The target, a Fur family transcriptional regulator from Ezakiella, poses a mixed chemical problem. The surface addressed here sets nonpolar isoleucine, valine and alanine side chains and a tyrosine beside lysines, an arginine and a glutamate, with backbone polar groups exposed between them. A binder must cover the greasy parts while answering each charge with its opposite. The binder used here was a 77-residue minibinder. Everything below was computed, not measured: the structures are models, and each effect on binding is a score from a calculation rather than a laboratory result.

Target sequence: MGLDRNQVKSILNDNGYKFTTPRRHIYNFFNTTKSHFTIQEAIAELEKDHDVGTATIYRNIVLFNKLGILDKVVLKDNVVRYEIKNIKRDHNHMICSCCGKVIETMRKPVPGLLKLAEDEGFLVEDYELNFYGLCKDCQKTCKCKEADKNKGACDH

Starting binder sequence: GRMVADDIATAAEFLEAAALAPRLARDEKVDEVVFLLNFAPDERVQERARRFLEERGYRVEFERQPDGSWIVTVRRQ

In the starting model, the binder's first helix carried most of the interface. Its Leu20 and Leu24 covered nonpolar surface, while Glu13, Arg23 and Glu28 paired with the target's Lys72, Glu47 and Arg59. The segment before the helix added Met3, Ala5, Asp6 and Asp7, the two aspartates facing the target's Lys66. This was the first working design.

Step 1 combined four mutations: asparagine in place of Asp6, isoleucine in place of Ala12, lysine in place of Glu16 and glutamine in place of Ala19. The result was far inferior by the score, and the working design stayed as it was. Asp6 had formed a salt bridge with the target's Lys66, and Glu16 had hydrogen-bonded to the backbone of the target's Ile39 and Gln40. Ala12 and Ala19 had made only slight contact. The variant could not be placed reliably on the target, so its new contacts are unknown. Asparagine cannot keep the charge pairing, which may have contributed, but the four effects cannot be separated.

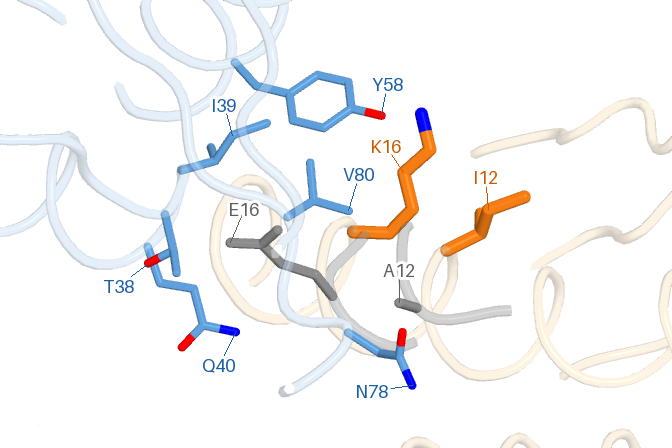
Lysine in place of Glu16 and isoleucine in place of Ala12, laid onto the earlier pose, with old side chains gray, new ones orange and target residues including Ile39, Gln40 and Val80 blue. Throughout, dashed lines are the polar contacts of just the one model drawn; the text counts only contacts that most of the models share.

Step 2 placed isoleucine in place of Asp6, arginine in place of Glu13, tyrosine in place of Arg23 and asparagine in place of Glu28. Together they were expected to hurt binding badly, and none was kept. All four original side chains had formed salt bridges, with the target's Lys66, Lys72, Glu47 and Arg59 respectively. The likely problem was charge: three partners were neutralized, and arginine at position 13 would face a lysine. No dependable pose remained to show which loss mattered most.

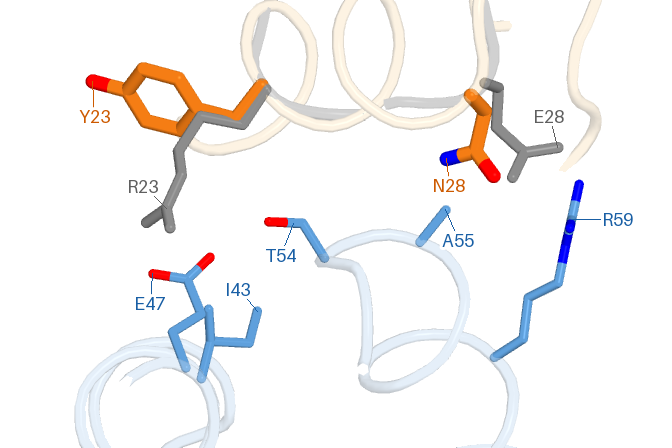
Tyrosine in place of Arg23 and asparagine in place of Glu28, laid onto the earlier pose near the target's Glu47, Thr54 and Arg59.

Step 3 was a single mutation, alanine in place of Leu20. The modelled interface deteriorated severely, so leucine stayed. From the middle of the first helix, Leu20 had covered the target's Ile39, Gln40 and Ile43. Alanine is also nonpolar but much smaller, and probably left too little side chain to cover those isoleucines.

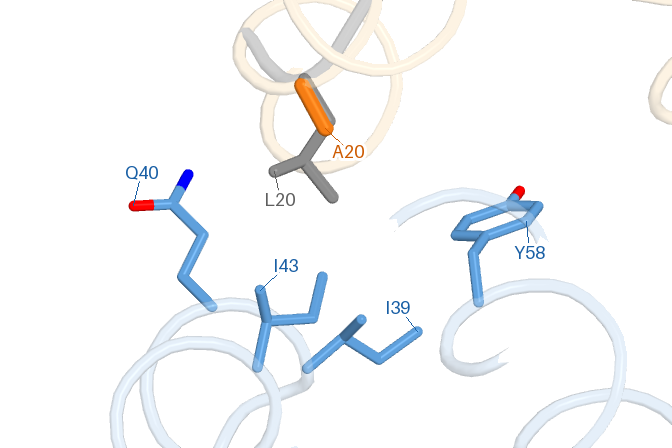
Alanine in place of Leu20, laid onto the earlier pose near the target's Ile39, Gln40 and Ile43.

Step 4 put tyrosine in place of Leu24, one helical turn further along. By the score it was far inferior, and it was dropped. Leu24 had rested against the target's Thr54, Ala55 and Tyr58. Tyrosine is bulkier, rigid and partly polar, and may have been too large for the space leucine filled.

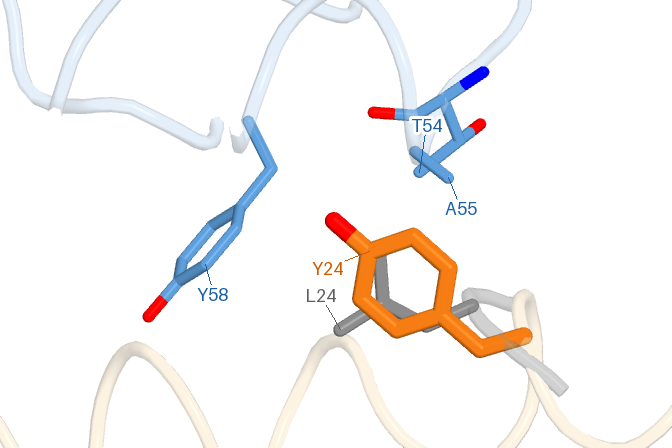
Tyrosine in place of Leu24, laid onto the earlier pose near the target's Thr54, Ala55 and Tyr58.

Step 5 returned to position 16 with arginine in place of Glu16, alone. It was expected to hurt severely, and glutamate remained. The original side chain had touched the target's Ile39 and hydrogen-bonded to the backbone there and at Gln40. Arginine reverses the charge and adds bulk; either could be the cause, and the lost pose does not say which.

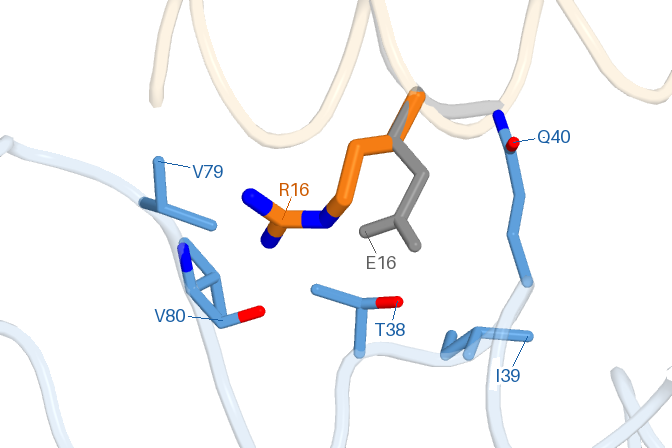
Arginine in place of Glu16, laid onto the earlier pose near the target's Ile39, Gln40 and Val80.

Step 6 changed four helix residues: methionine in place of Leu20, glutamine in place of Arg23, asparagine in place of Asp27 and proline in place of Glu28. The modelled interface deteriorated greatly, and the working design was unchanged. Asp27 had hydrogen-bonded to the backbone of the target's Thr54 and Ala55, while Arg23 and Glu28 had held salt bridges. Proline commonly disrupts helices, a plausible source of trouble, but this set cannot show whether methionine at position 20 would be acceptable by itself.

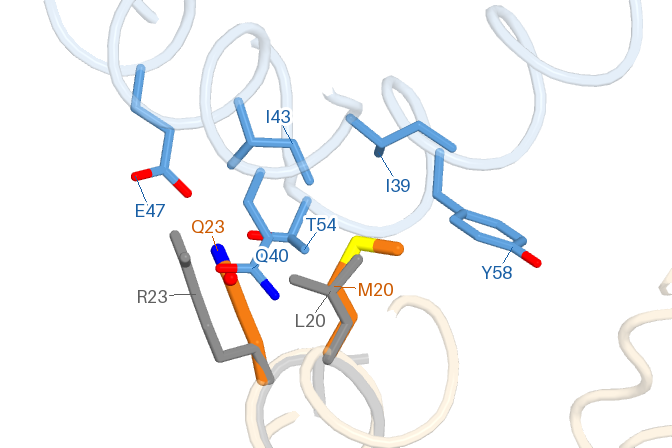
Methionine in place of Leu20 and glutamine in place of Arg23, laid onto the earlier pose near the target's Ile39, Ile43 and Glu47.

Step 7 joined tyrosine in place of Asp7, glutamine in place of Arg23, tyrosine in place of Leu24 and valine in place of Asp27. This combination, too, was far inferior by the score and was set aside. It removed charges that had faced the target's Lys66 and Glu47, and valine cannot make the side-chain hydrogen bonds Asp27 had made. Tyrosine at position 24 had already scored very poorly alone, so the other three mutations remain unjudged.

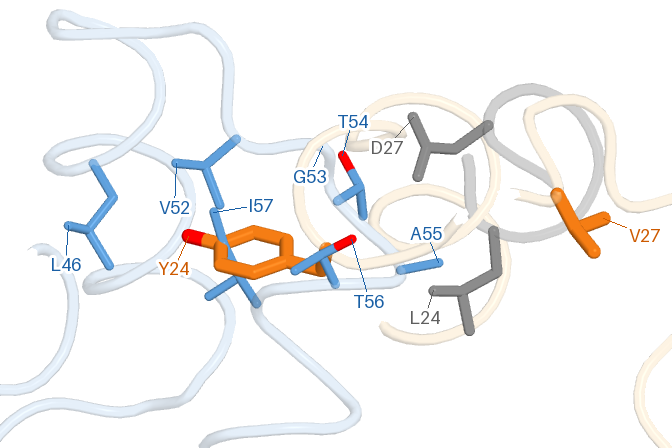
Valine in place of Asp27 and tyrosine in place of Leu24, laid onto the earlier pose near the target's Gly53, Thr54 and Ala55.

Step 8 put methionine in place of Leu24. The modelled interface improved, and methionine was carried forward. It touched the same three target residues as leucine: Thr54, Ala55 and Tyr58. Nearby, Asp27 lost some contacts and came close to the target's Glu47, a like charge, so the contact list does not explain the gain. Methionine's flexibility at a similar size may have helped it fit where tyrosine did not.

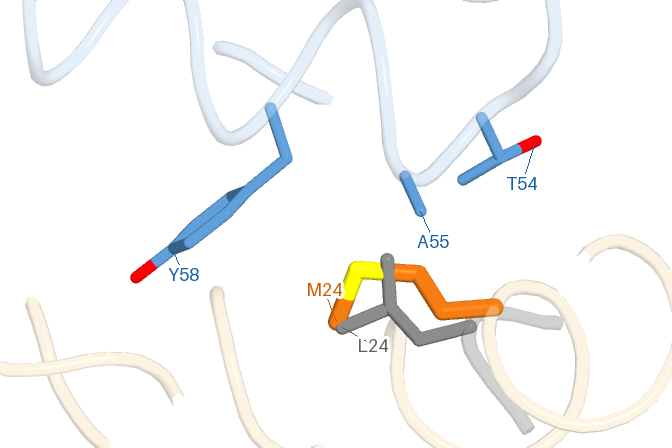
Methionine in place of Leu24 near the target's Thr54, Ala55 and Tyr58.

Step 9 brought asparagine in place of Asp6, valine in place of Glu13, lysine in place of Arg23 and aspartate in place of Glu28. Binding was predicted to suffer heavily, and the working design held. Arg23 by now also hydrogen-bonded to the target's Thr54 besides pairing with Glu47. Lysine and aspartate preserve charge, but asparagine and valine abandon it opposite the target's Lys66 and Lys72. That may be the reason, though the mutations came together.

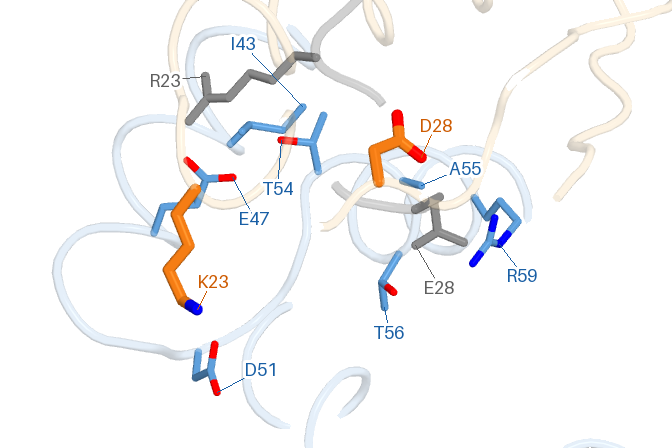
Lysine in place of Arg23 and aspartate in place of Glu28, laid onto the earlier pose near the target's Glu47, Thr54 and Arg59.

Step 10 isolated position 28, with glutamine in place of Glu28. It was inferior by the score, though not drastically, and glutamate was retained. Glutamine still touched the target's Ala55 but met Arg59 through a hydrogen bond instead of a salt bridge. Since the two side chains are nearly the same size, the missing negative charge is the likeliest cause.

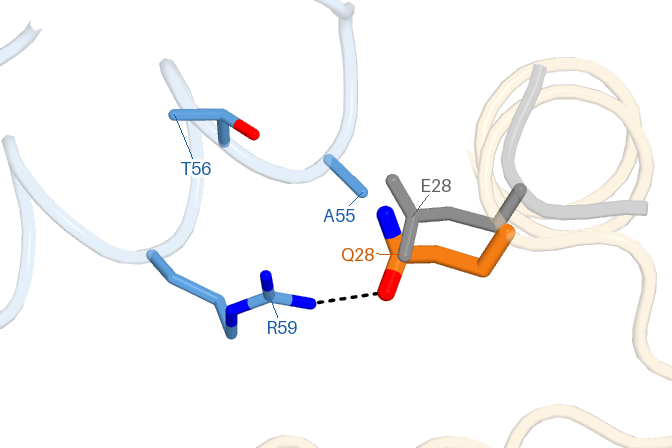
Glutamine in place of Glu28 near the target's Ala55 and Arg59.

Step 11 put valine in place of Met3, on the first strand. The change was expected to hurt badly and was not adopted. Met3 had lain against the target's Ala55 and Arg59. Valine is nonpolar but shorter, and probably reached them less well; the model gave no reliable new contacts.

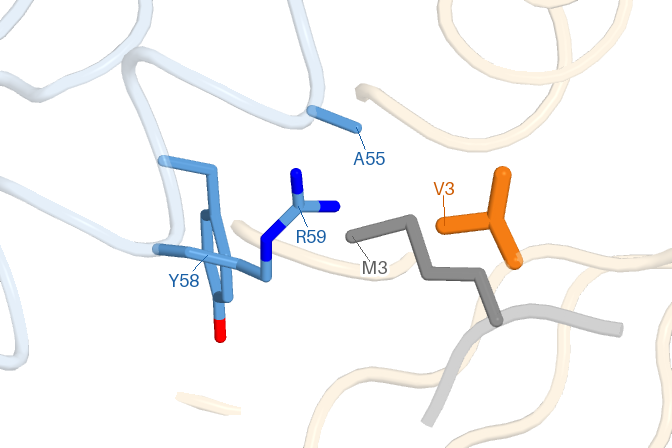
Valine in place of Met3 near the target's Ala55, Tyr58 and Arg59.

Step 12 moved to the loop after that strand, with valine in place of Ala5. The modelled interface deteriorated, less sharply than in the step before, and alanine stayed. Ala5 had touched the target's Tyr58. Valine adds nonpolar surface, so its failure is not obvious from the contacts; its branched shape may have fitted poorly.

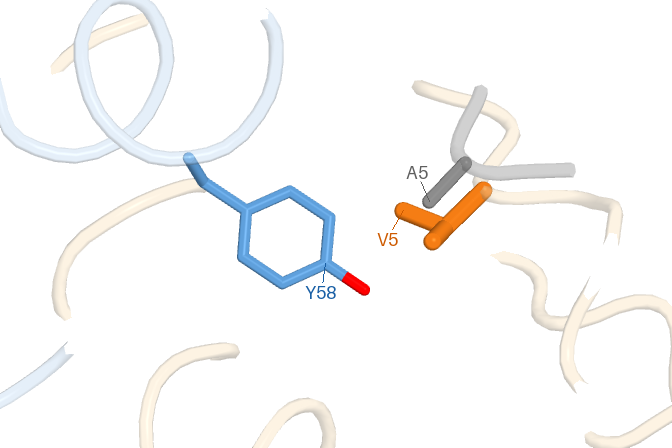
Valine in place of Ala5 near the target's Tyr58.

Step 13 grouped isoleucine in place of Met3, asparagine in place of Asp7, tyrosine in place of Glu13 and leucine in place of Arg23. The score placed it far below the working design, which was kept. Three charged residues became neutral, opposite the target's Lys66, Lys72 and Glu47. Lost charge pairing is a reasonable suspicion, but isoleucine at position 3 may have contributed as well.

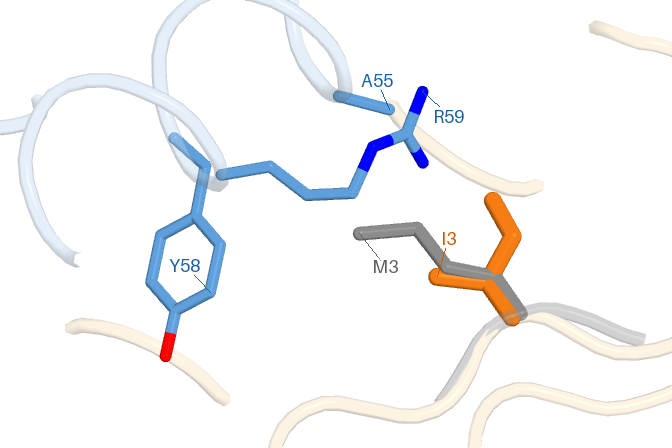
Isoleucine in place of Met3, laid onto the earlier pose near the target's Ala55, Tyr58 and Arg59.

Step 14 put glutamine in place of Glu16. The variant was far superior by the score and became the working design. Glutamate's contacts with the target's Ile39 and Gln40 gave way to a hydrogen bond to the backbone of Val80 and contact with that valine. Glutamine can hydrogen-bond without bringing a charge to this partly nonpolar spot, which may be why it suited the site better than glutamate or arginine.

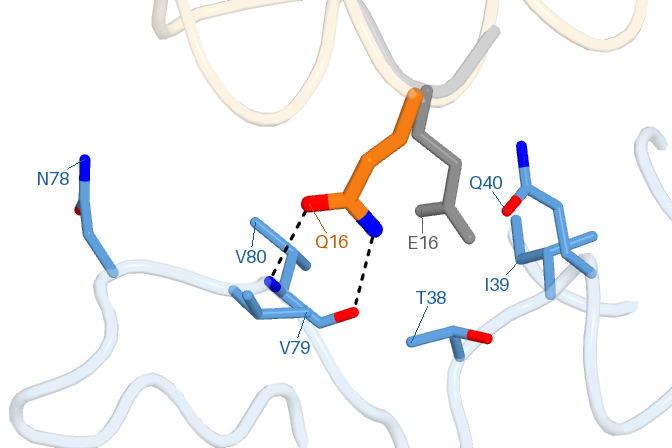
Glutamine in place of Glu16 near the target's Ile39, Gln40 and Val80.

Step 15 combined methionine in place of Ala5, glutamate in place of Asp27, proline in place of Leu36 and isoleucine in place of Val74. The modelled interface improved, and all four were carried forward. Met5 reached the target's Tyr58 and Arg59, where alanine had touched only Tyr58. Glu27 kept the hydrogen bond to the backbone of Thr54 and added one to that residue's side chain. Positions 36 and 74 had no steady target contact before or after. There were costs: Met3 lost Ala55 and Arg59, and Asp6 exchanged its salt bridge with Lys66 for contact with Val62. The longer side chains at 5 and 27 may account for the gain, but no single mutation can be credited.

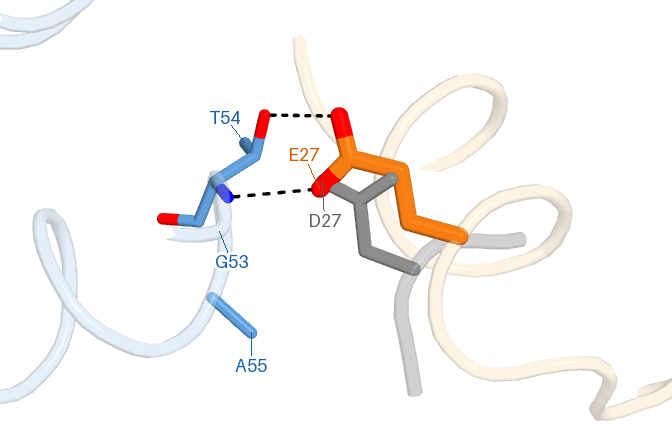
Glutamate in place of Asp27 near the target's Gly53, Thr54 and Ala55.

Step 16 put arginine in place of Phe35, on the second strand. It was expected to hurt binding severely, and phenylalanine stayed. Phe35 had only grazed the target's Tyr58, so lost contact hardly explains the size of the effect. Perhaps a charged side chain in place of an aromatic one disturbed the binder's own packing.

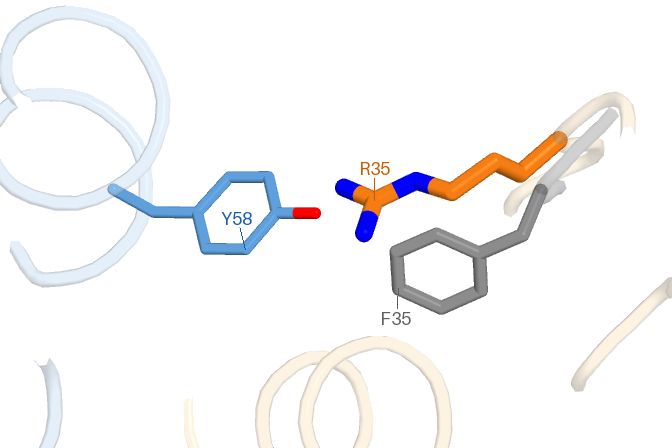
Arginine in place of Phe35, laid onto the earlier pose near the target's Tyr58.

The best design overall was therefore the one from step 15, far superior to the starting binder by the score.

Final binder sequence: GRMVMDDIATAAEFLQAAALAPRMAREEKVDEVVFPLNFAPDERVQERARRFLEERGYRVEFERQPDGSWIVTIRRQ

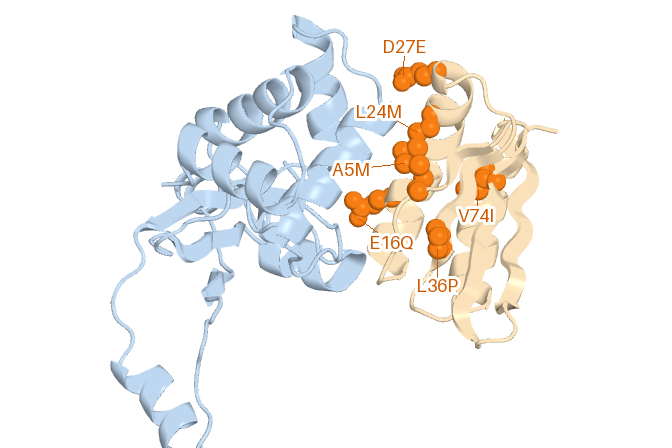
The whole final complex, with the target pale blue, the binder pale orange and the side chains that differ from the start shown as orange spheres.

The predictions favor a binder whose first helix carries the interface. Position 20 wants a large nonpolar side chain against the target's Ile39 and Ile43; alanine was too little. Position 24 favors flexible methionine over leucine beside Thr54, Ala55 and Tyr58, and tyrosine is best avoided. Position 16 favors neutral, polar glutamine, and arginine there should be avoided.

Charge matters around this core. Glutamate at 28 was preferred to glutamine, although its pairing with the target's Arg59 was not among the final model's confident contacts. Glu13 opposite Lys72 and Arg23 opposite Glu47 persisted to the end; every replacement came within a failed group, so keeping them is prudent rather than proven. Glutamate at 27 and methionine at 5 look promising, but were supported only together. Valine was disfavored at 5, and also at 3, though Met3's own contacts later disappeared without spoiling the score. Asp6 likewise lost its salt bridge in an improved design, so that pairing seems dispensable there. Finally, Phe35 is a reminder that a residue scarcely touching the target can still matter.